Reading substitutions in a minibinder against purine nucleoside phosphorylase

The target, purine nucleoside phosphorylase from Deinococci: MVPLLTTPLPTPHGFTTREGGVSQGPYGSLNLSAATGDDPQKVAENQRRVLAAFGYPPVAGLKQVHGVEVHLVEGPGVWEGDGLLTRTPGLLLRVGVADCYPLLLYRPEGLVGALHAGWRGVVGGILPRALERIAALGLDPTETHLAIGPGIGGGCYQVGEEVAGRFQEVGLPTFTPDPKAPGRYLLDLEKALLLQARRAGLKEERIYWVGLCTHCDPRLFSHRRDRGQTGRMWGLVMLASRHG

The starting binder, 65 residues long: MVLAAYPDLDAPGPRYVVIIADAPDDPNVIRVYVAEEYADSPDGKYLAAVVEEDGERKLIVLPQR

Folding the sequences together gives this model.
Amino acid sequence: MVPLLTTPLPTPHGFTTREGGVSQGPYGSLNLSAATGDDPQKVAENQRRVLAAFGYPPVAGLKQVHGVEVHLVEGPGVWEGDGLLTRTPGLLLRVGVADCYPLLLYRPEGLVGALHAGWRGVVGGILPRALERIAALGLDPTETHLAIGPGIGGGCYQVGEEVAGRFQEVGLPTFTPDPKAPGRYLLDLEKALLLQARRAGLKEERIYWVGLCTHCDPRLFSHRRDRGQTGRMWGLVMLASRHG
Amino acid sequence: MVLAAYPDLDAPGPRYVVIIADAPDDPNVIRVYVAEEYADSPDGKYLAAVVEEDGERKLIVLPQR
């Protein structure tokens, strides 16, 4: 069984780490993307190990573009965008990350979501957009459960003035000057996401976060830390199948 | 018996993953293929896949779950 990071989110879910696979070198060991240049057969075995933990379900995934588009889907496939929602029991939603934040959403009425949130998605409002899609289905978005996976931490994510300015303009002032680099800022995407969730009215007891920094924790893949030569991780969520 | 078949769209070029239970009496015997192509039979009982194994292209035909 591959190790998965989990939260109290009350549905089958998890976030992968770099552990429990067969890849080597900068992809060691649980790299989930062949687009990294890793051996495709090793990537396929790594993917198998992850899917085994969910009983080899059908999968809906994304061709991620760092945007804010969220798709409501009814079956397996691949959509261009950065978010998925489904009401289909037993359909596994999958997002891929290395430093960007994977977000998982759950509604007890029978809906799950998975979002890929980098700085462009956060500042563009992918989480509010997903909550708007939930509202359009007739569900009160404030009752949504949210799990925030590992991502690059605010102590490690140096950005330029232009990125910090974008966050300031949209009311997400979750950055501070970097004392080690004049003119640069440390951006806290996790804090920005928490702020967006709270402003949308999500209940504190329904917001969960792993709280691990991909840059700092060597058990996680990080694009920034390893200068792009690294593997990819998944965030995964599924509505439970009714009695098999 | 096929457990999963899906496109691996993160890979360069068309690529698919096919996962099978490779022994009827041992659920721990699992095989993973990277396939150039696969297709279901019209009745859904079988899957055919073009795979590479040990440097050779093969057509394999597998029962569906």
């Amino acid at each position: 069984m591959v190790p998965l990071l989990t939260t109290p989110l009350p549905t089958p879910h998890g976030f992968t780490t770099r552990e429990g696979g067969v890849s080597q070198g900068p992809y060691g060991s649980l790299n989930l993307s062949a687009a990294t240049g890793d051996d495709p057969q090793k990537v396929a075995e790594n993917q198998r190990r992850v899917l085994a933990a969910f009983g080899y379900p059908p999968v809906a995934g994304l061709k991620q573009v760092h945007g804010v588009e969220v798709h409501l889907v009814e079956g397996p496939g691949v959509w261009e965008g950065d978010g998925l929602l489904t009401r289909t029991p037993g359909l596994l939603l999958r997002v891929g990350v290395a430093d960007c934040y994977p977000l998982l959403l759950y509604r007890p009425e029978g809906l799950v979501g998975a979002l890929h949130a980098g700085w462009r998605g956060v500042v563009g409002g992918i989480l509010p957009r997903a909550l708007e899609r939930i509202a359009a289905l007739g569900l009160d978005p404030t009752e949504t459960h949210l799990a925030i996976g590992p991502g690059i931490g605010g102590g490690c994510y140096q950005v330029g003035e232009e990125v910090a300015g974008r966050f300031q303009e949209v009311g997400l002032p979750t950055f501070t000057p970097d004392p080690k680099a004049p003119g640069r800022y440390l951006l806290d995407l996790e804090k920005a996401l928490l702020l967006q969730a709270r402003r949308a009215g999500l209940k504190e007891e329904r917001i969960y976060w792993v709280g691990l920094c991909t840059h700092c924790d060597p058990r996680l893949f990080s694009h920034r830390r390893d200068r792009g030569q690294t593997g990819r991780m998944w965030g995964l969520v599924m509505l439970a199948s009714r009695h098999g | 018996m096929v457990l999963a078949a899906y496109p691996d769209l993160d890979a360069p070029g068309p690529r698919y993953v096919v996962i099978i239970a490779d022994a009827p009496d041992d659920p721990n015997v699992i095989r993973v293929y990277v396939a150039e192509e696969y297709a279901d039979s019209p009745d859904g009982k079988y899957l055919a896949a073009v795979v590479e194994e040990d440097g050779e292209r093969k057509l394999i035909v597998l029962p569906q779950r």

The site centres on a target helix bearing Pro40, Gln41, Ala44, Glu45, Gln47, Arg48 and Leu51. Around it lie the target's loop residues Ala34, Ala35, Tyr56 and Pro57, and strand residues including Val59, Lys63, Gly77, Val78 and Arg94. The binder meets this surface mainly with its first three strands.

All structures and binding outcomes here are computed from modelled complexes, not measured. Each variant is compared with the parent sequence, the best design up to that point. Substitutions are always in the binder.

Q: Is predicted binding preserved with Arg15 to His, Ile19 to Val and Val32 to Tyr?

A: No, it is reduced. In the parent, Arg15 rests on target Pro40, Ile19 on target Arg48 and Tyr56, and Val32 on target Ala44 and Arg48. The variant has no reliable pose. Tyrosine may be too bulky against the helix, but all three contact points change at once.

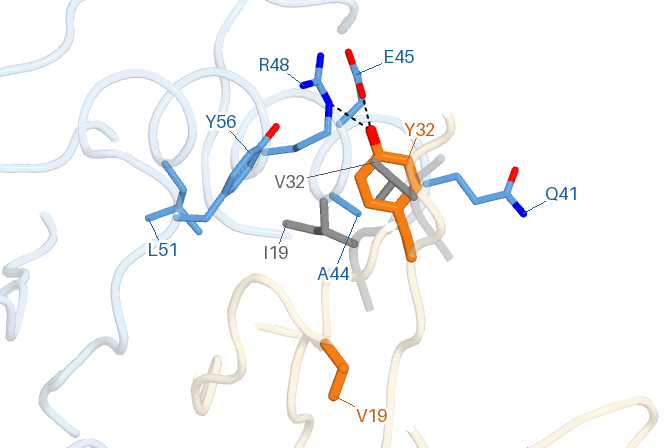
Val32 to Tyr and Ile19 to Val near target Ala44, Arg48 and Tyr56, with old side chains gray, new ones orange and target residues blue. Dashes in these pictures mark polar contacts in a single prediction; the description keeps to bonds found in a majority of the models.

Q: Does predicted binding go down after Ile30 to Gln and Val34 to Thr?

A: Yes, it goes down. These third-strand residues lie against target Arg48 and Gln41 respectively, and the variant cannot be placed with confidence. Both replacements add polar groups, which plausibly suit the hydrocarbon stems of those target side chains less well.

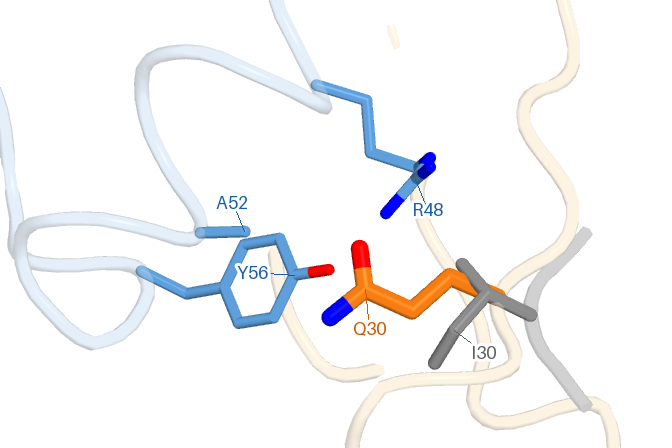
Ile30 to Gln, overlaid on the parent's pose, with target Arg48, Ala52 and Tyr56.

Q: Is Pro12 to Asp with Ile19 to Gly a favourable change?

A: No, it is predicted to be unfavourable, and no dependable pose emerges. Pro12, in a loop, only grazes target Ala34, whereas Ile19 covers target Arg48 and Tyr56. Glycine removes that side chain and tends to loosen strands, making it the likelier cause.

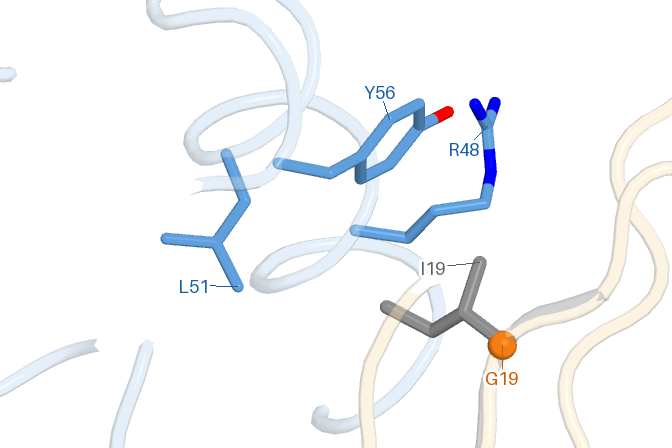
Ile19 to Gly, overlaid on the parent's pose, with target Arg48, Leu51 and Tyr56.

Q: With Ala4 to Thr, Tyr16 to Phe and Ile30 to Val, is the binder predicted to be stronger or weaker?

A: Stronger, and this variant becomes the parent sequence. Ala4 has no lasting contact, but Thr4 lies against target Tyr56 and hydrogen-bonds to the backbone of target Pro57. Threonine suits a strand and offers both a methyl and a hydroxyl. Val30 keeps target Arg48 and adds Tyr56, while binder Val32 gains target Glu45. Position 16 makes no steady contact either way. The contacts point to Thr4 and Val30, though neither is tested alone.

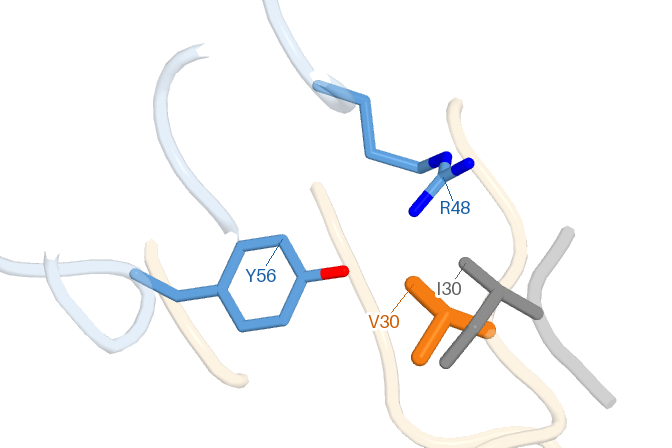
Ile30 to Val beside target Arg48 and Tyr56.

Q: Does predicted binding hold up with Ala11 to Glu and Val34 to Ile?

A: No, it is reduced. Ile34 extends from target Gln41 to Pro40 and Ala44, but the pose shifts. Position 11 leaves target Ala34 and Ala35 and merely brushes Leu62, Val78 and Arg94. Binder Thr4 loses its contacts, and binder Tyr6 trades its hydrogen bond with target Gln47 for bonds to the backbone of target Tyr56 and Pro57. That rearrangement may outweigh the added packing.

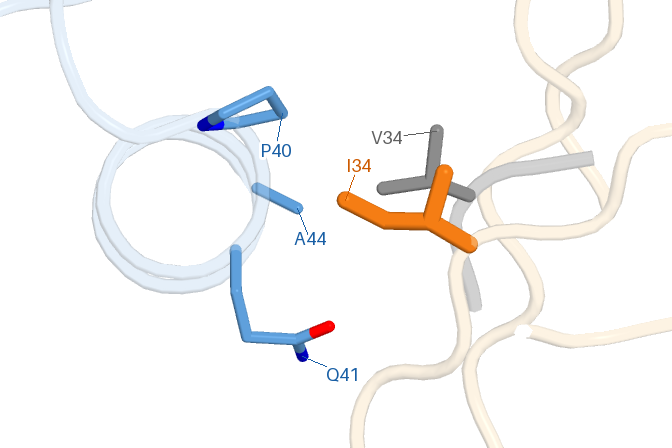
Val34 to Ile with target Pro40, Gln41 and Ala44.

Q: Do Ala11 to Leu, Val32 to Ile and Arg65 to Val lower predicted binding?

A: Yes, sharply, and the model finds no convincing pose. In the parent, Ala11 hardly touches the target and Arg65 has no steady contact, while Val32 sits on target Ala44, Glu45 and Arg48. Even one extra carbon may crowd that spot, although the other substitutions could contribute.

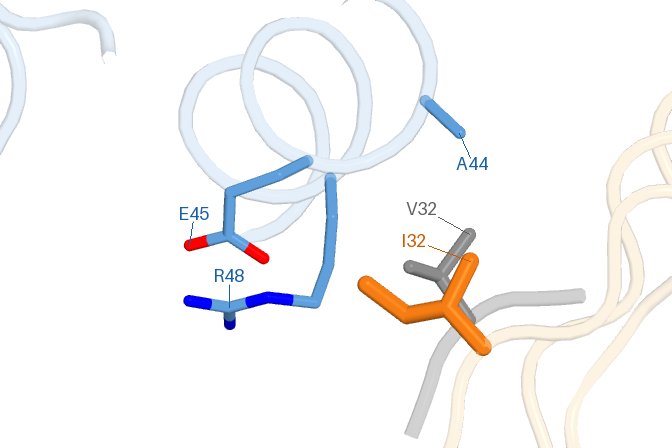
Val32 to Ile with target Ala44, Glu45 and Arg48.

Q: Is the combination of Pro12 to Asp, Val17 to Leu and Val34 to Ile favourable?

A: Yes, it is predicted to be favourable, and all three are carried forward. Position 12 exchanges packing on target Ala34 for a salt bridge with target Lys63. Ile34 keeps target Gln41 and reaches Pro40, while position 17 goes from faint contact to nothing steady. Binder Asp10 gains a hydrogen bond to target Ser33, and binder Asp8 loses one to target Gln47. Asp12 and Ile34 both appeared in weaker variants, so their partners there may have been the problem.

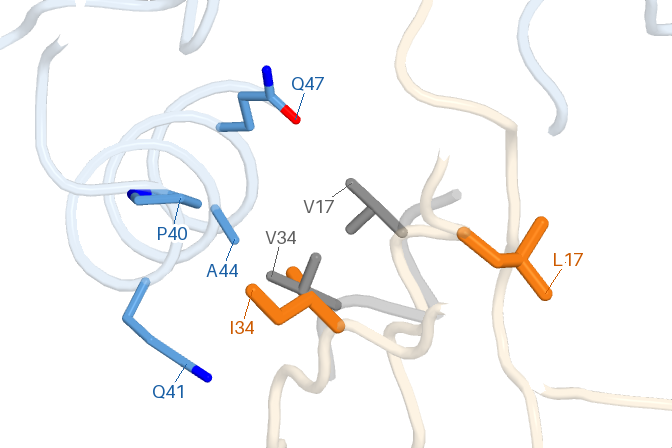
Val34 to Ile and Val17 to Leu with target Pro40, Gln41, Ala44 and Gln47.

Q: Which better describes the variant with Pro14 to Asn and Asp40 to Thr: a stronger predicted binder or a weaker one?

A: A stronger one, and it becomes the parent sequence. Neither position contacts the target steadily before or after, so the effect is presumably indirect. Binder Thr4 gains packing on target Pro57, binder Pro7 reaches target Gly77, and binder Asp8 recovers its bond to target Gln47. Binder Asp10 and Phe16 lose target Ser33 and Pro40 respectively.

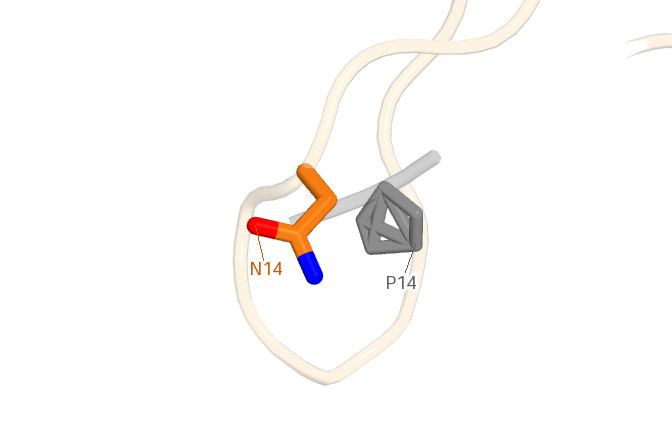
Pro14 to Asn, with no target residue near enough to be drawn.

Q: Is predicted binding preserved with Asp8 to Ile, Ile34 to Leu and Glu52 to Val?

A: Yes, essentially preserved, and the parent stays. Ile8 gives up the hydrogen bond to target Gln47 and the salt bridge with target Arg94. Leu34 still covers target Pro40 and Gln41, and position 52 still only skims Gln41. New contacts, including a backbone hydrogen bond from binder Leu9 to target Ala35, may offset the losses.

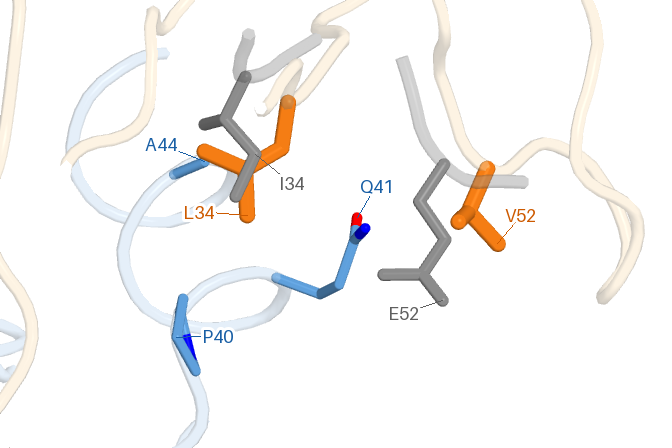
Ile34 to Leu and Glu52 to Val with target Pro40, Gln41 and Ala44.

Q: After Tyr6 to Arg and Ile20 to Pro, does predicted binding go down?

A: Yes, a long way, with no trustworthy pose. Tyr6 lays its ring on target Leu51 and Val59 and hydrogen-bonds to target Gln47, while Ile20 packs against target Arg48 and Tyr56. Arginine brings charge to a nonpolar patch, and proline lacks the backbone NH used in strand pairing. Either could explain the drop.

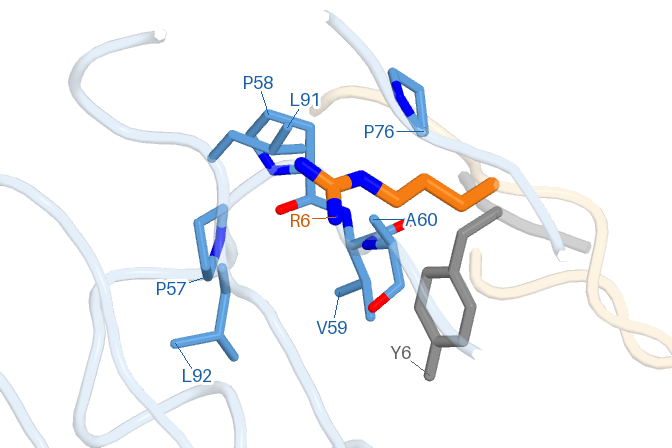
Tyr6 to Arg, overlaid on the parent's pose, with target Pro57, Val59 and Pro76.

Q: Are Leu3 to Ile, Arg15 to Leu and Val18 to Glu favourable together?

A: No, they are predicted to be strongly unfavourable, and the pose becomes uncertain. In the parent, Leu3 leans on target Tyr56, while Arg15 and Val18 just brush target Val78 and Gln47 respectively. Glu18 may put a charge too near target Leu51 and Val59, but these light contacts do not settle the cause.

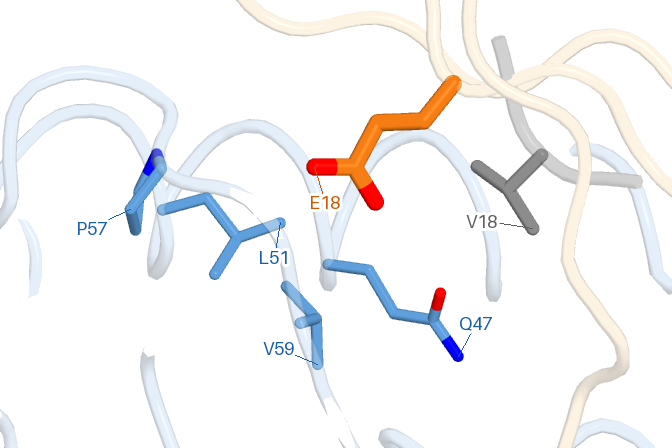
Val18 to Glu, overlaid on the parent's pose, with target Gln47, Leu51 and Val59.

Q: Do Pro7 to Phe, Ile20 to Val and Val30 to Phe give a stronger or a weaker predicted binder?

A: A much weaker one. Pro7 fits against target Gly77 and Val78, whereas Phe7 only grazes target Val78 and Arg94. Positions 20 and 30 both keep target Arg48 and Tyr56, but binder Thr4 loses packing on target Pro57 and binder Val32 loses target Glu45. The large rings may disturb the fit despite some new contacts elsewhere.

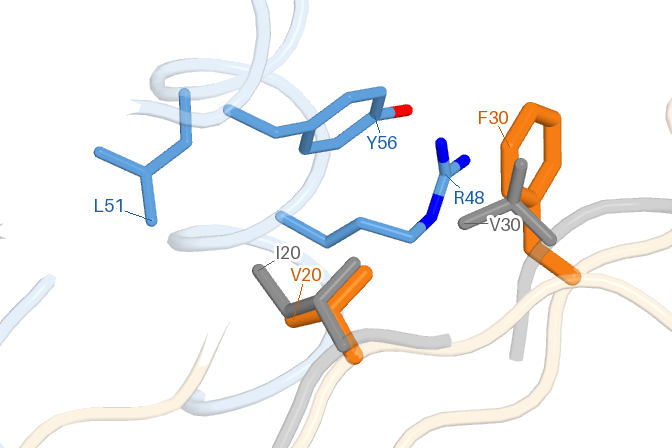
Ile20 to Val and Val30 to Phe with target Arg48, Leu51 and Tyr56.

Q: Does predicted binding survive Ile20 to Gly and Ile34 to Phe?

A: No, it is greatly reduced, and no clear pose remains. Glycine strips away the side chain covering target Arg48 and Tyr56. Phenylalanine may also be too large for target Pro40 and Gln41, which accommodate valine, isoleucine and leucine.

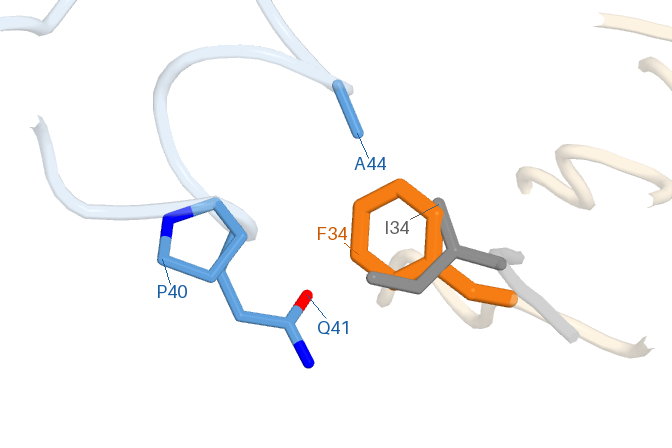
Ile34 to Phe with target Pro40, Gln41 and Ala44.

Q: Does predicted binding fall with Asp8 to Gln and Ala11 to Asn?

A: Yes, it falls. Gln8 keeps the bond to target Gln47 but, being neutral, loses the salt bridge with target Arg94. Asn11 keeps target Ala35, adds Gly37 and forms a backbone hydrogen bond with Ala34. Meanwhile binder Thr4, Pro7 and Leu9 lose packing on target Pro57, Gly77 and Val78 respectively. The Ile8 variant lacks the salt bridge too and stays level, which casts suspicion on Asn11.

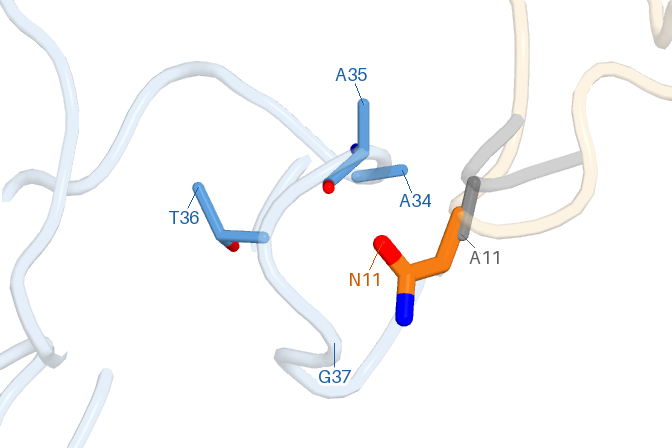
Ala11 to Asn with target Ala34, Ala35, Thr36 and Gly37.

Q: Is Tyr6 to Trp with Phe16 to Leu a favourable change?

A: No, it is predicted to be very unfavourable. Trp6 packs on target Gln47 and Leu51 but loses tyrosine's hydrogen bond and its contact with target Val59. Position 16 leaves target Ala34 and scarcely reaches Pro40. Binder Pro7 loses target Gly77 and binder Asp8 its salt bridge, suggesting that the wider ring may displace the first strand.

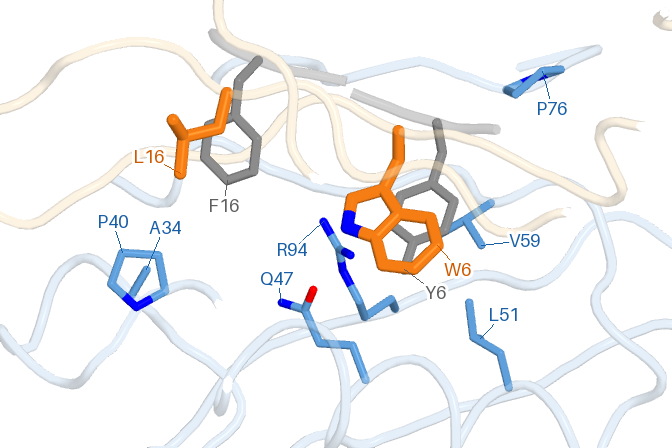
Tyr6 to Trp and Phe16 to Leu with target Ala34, Pro40, Gln47, Leu51 and Val59.

Q: With Thr4 to Asn and Ala11 to Leu, is the predicted binder stronger or weaker?

A: Weaker. Asn4 keeps the hydrogen bond to the backbone of target Pro57 but loses packing on Tyr56 and Pro57, perhaps for want of threonine's methyl. Leu11, like Asn11, adds contacts with target Ala34 and Gly37, while binder Tyr6 and Pro7 come away from target Val59, Gly77 and Val78. Gains at this loop again coincide with losses along the first strand.

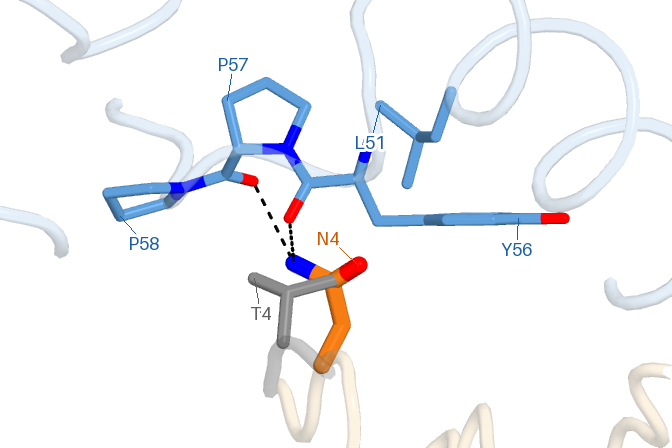
Thr4 to Asn with target Leu51, Tyr56, Pro57 and Pro58.

The best design carries Thr4, Asp12, Asn14, Phe16, Leu17, Val30, Ile34 and Thr40. It is predicted to bind far better than the start, with a confidently modelled interface.

Its sequence: MVLTAYPDLDADGNRFLVIIADAPDDPNVVRVYIAEEYATSPDGKYLAAVVEEDGERKLIVLPQR

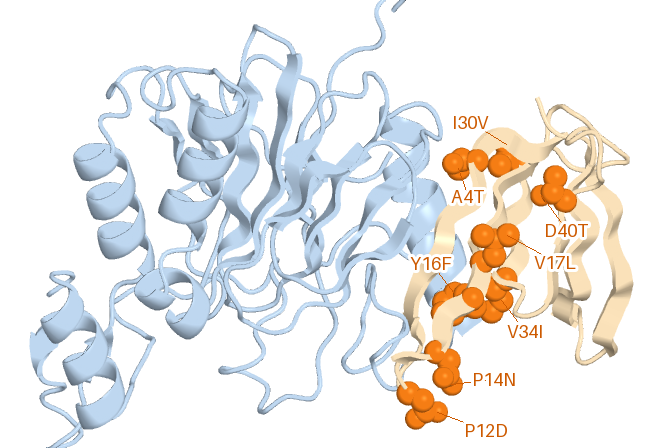
The whole final complex, with the target pale blue, the binder pale orange and side chains that differ from the start as orange spheres.

For this target, the predictions favour a closely fitted first strand: Leu3 on target Tyr56, Thr4 both packing and hydrogen-bonding at target Pro57, Tyr6 spanning target Gln47, Leu51 and Val59, and Pro7 and Leu9 against target Val78. Asp8 pairs with target Gln47 and Arg94, though it appears replaceable. Along the target helix, they favour modest aliphatic side chains: Ile20 and Val30 over target Arg48 and Tyr56, Val32 over Ala44, Glu45 and Arg48, and isoleucine or leucine at position 34 over Pro40 and Gln41.

They disfavour glycine or proline in the second strand, aromatic rings at positions 7, 30, 32 and 34, polar residues at 30 and 34, arginine or tryptophan at 6, and anything larger than alanine at 11. Since every variant combines substitutions, these preferences are inferences from patterns rather than isolated effects.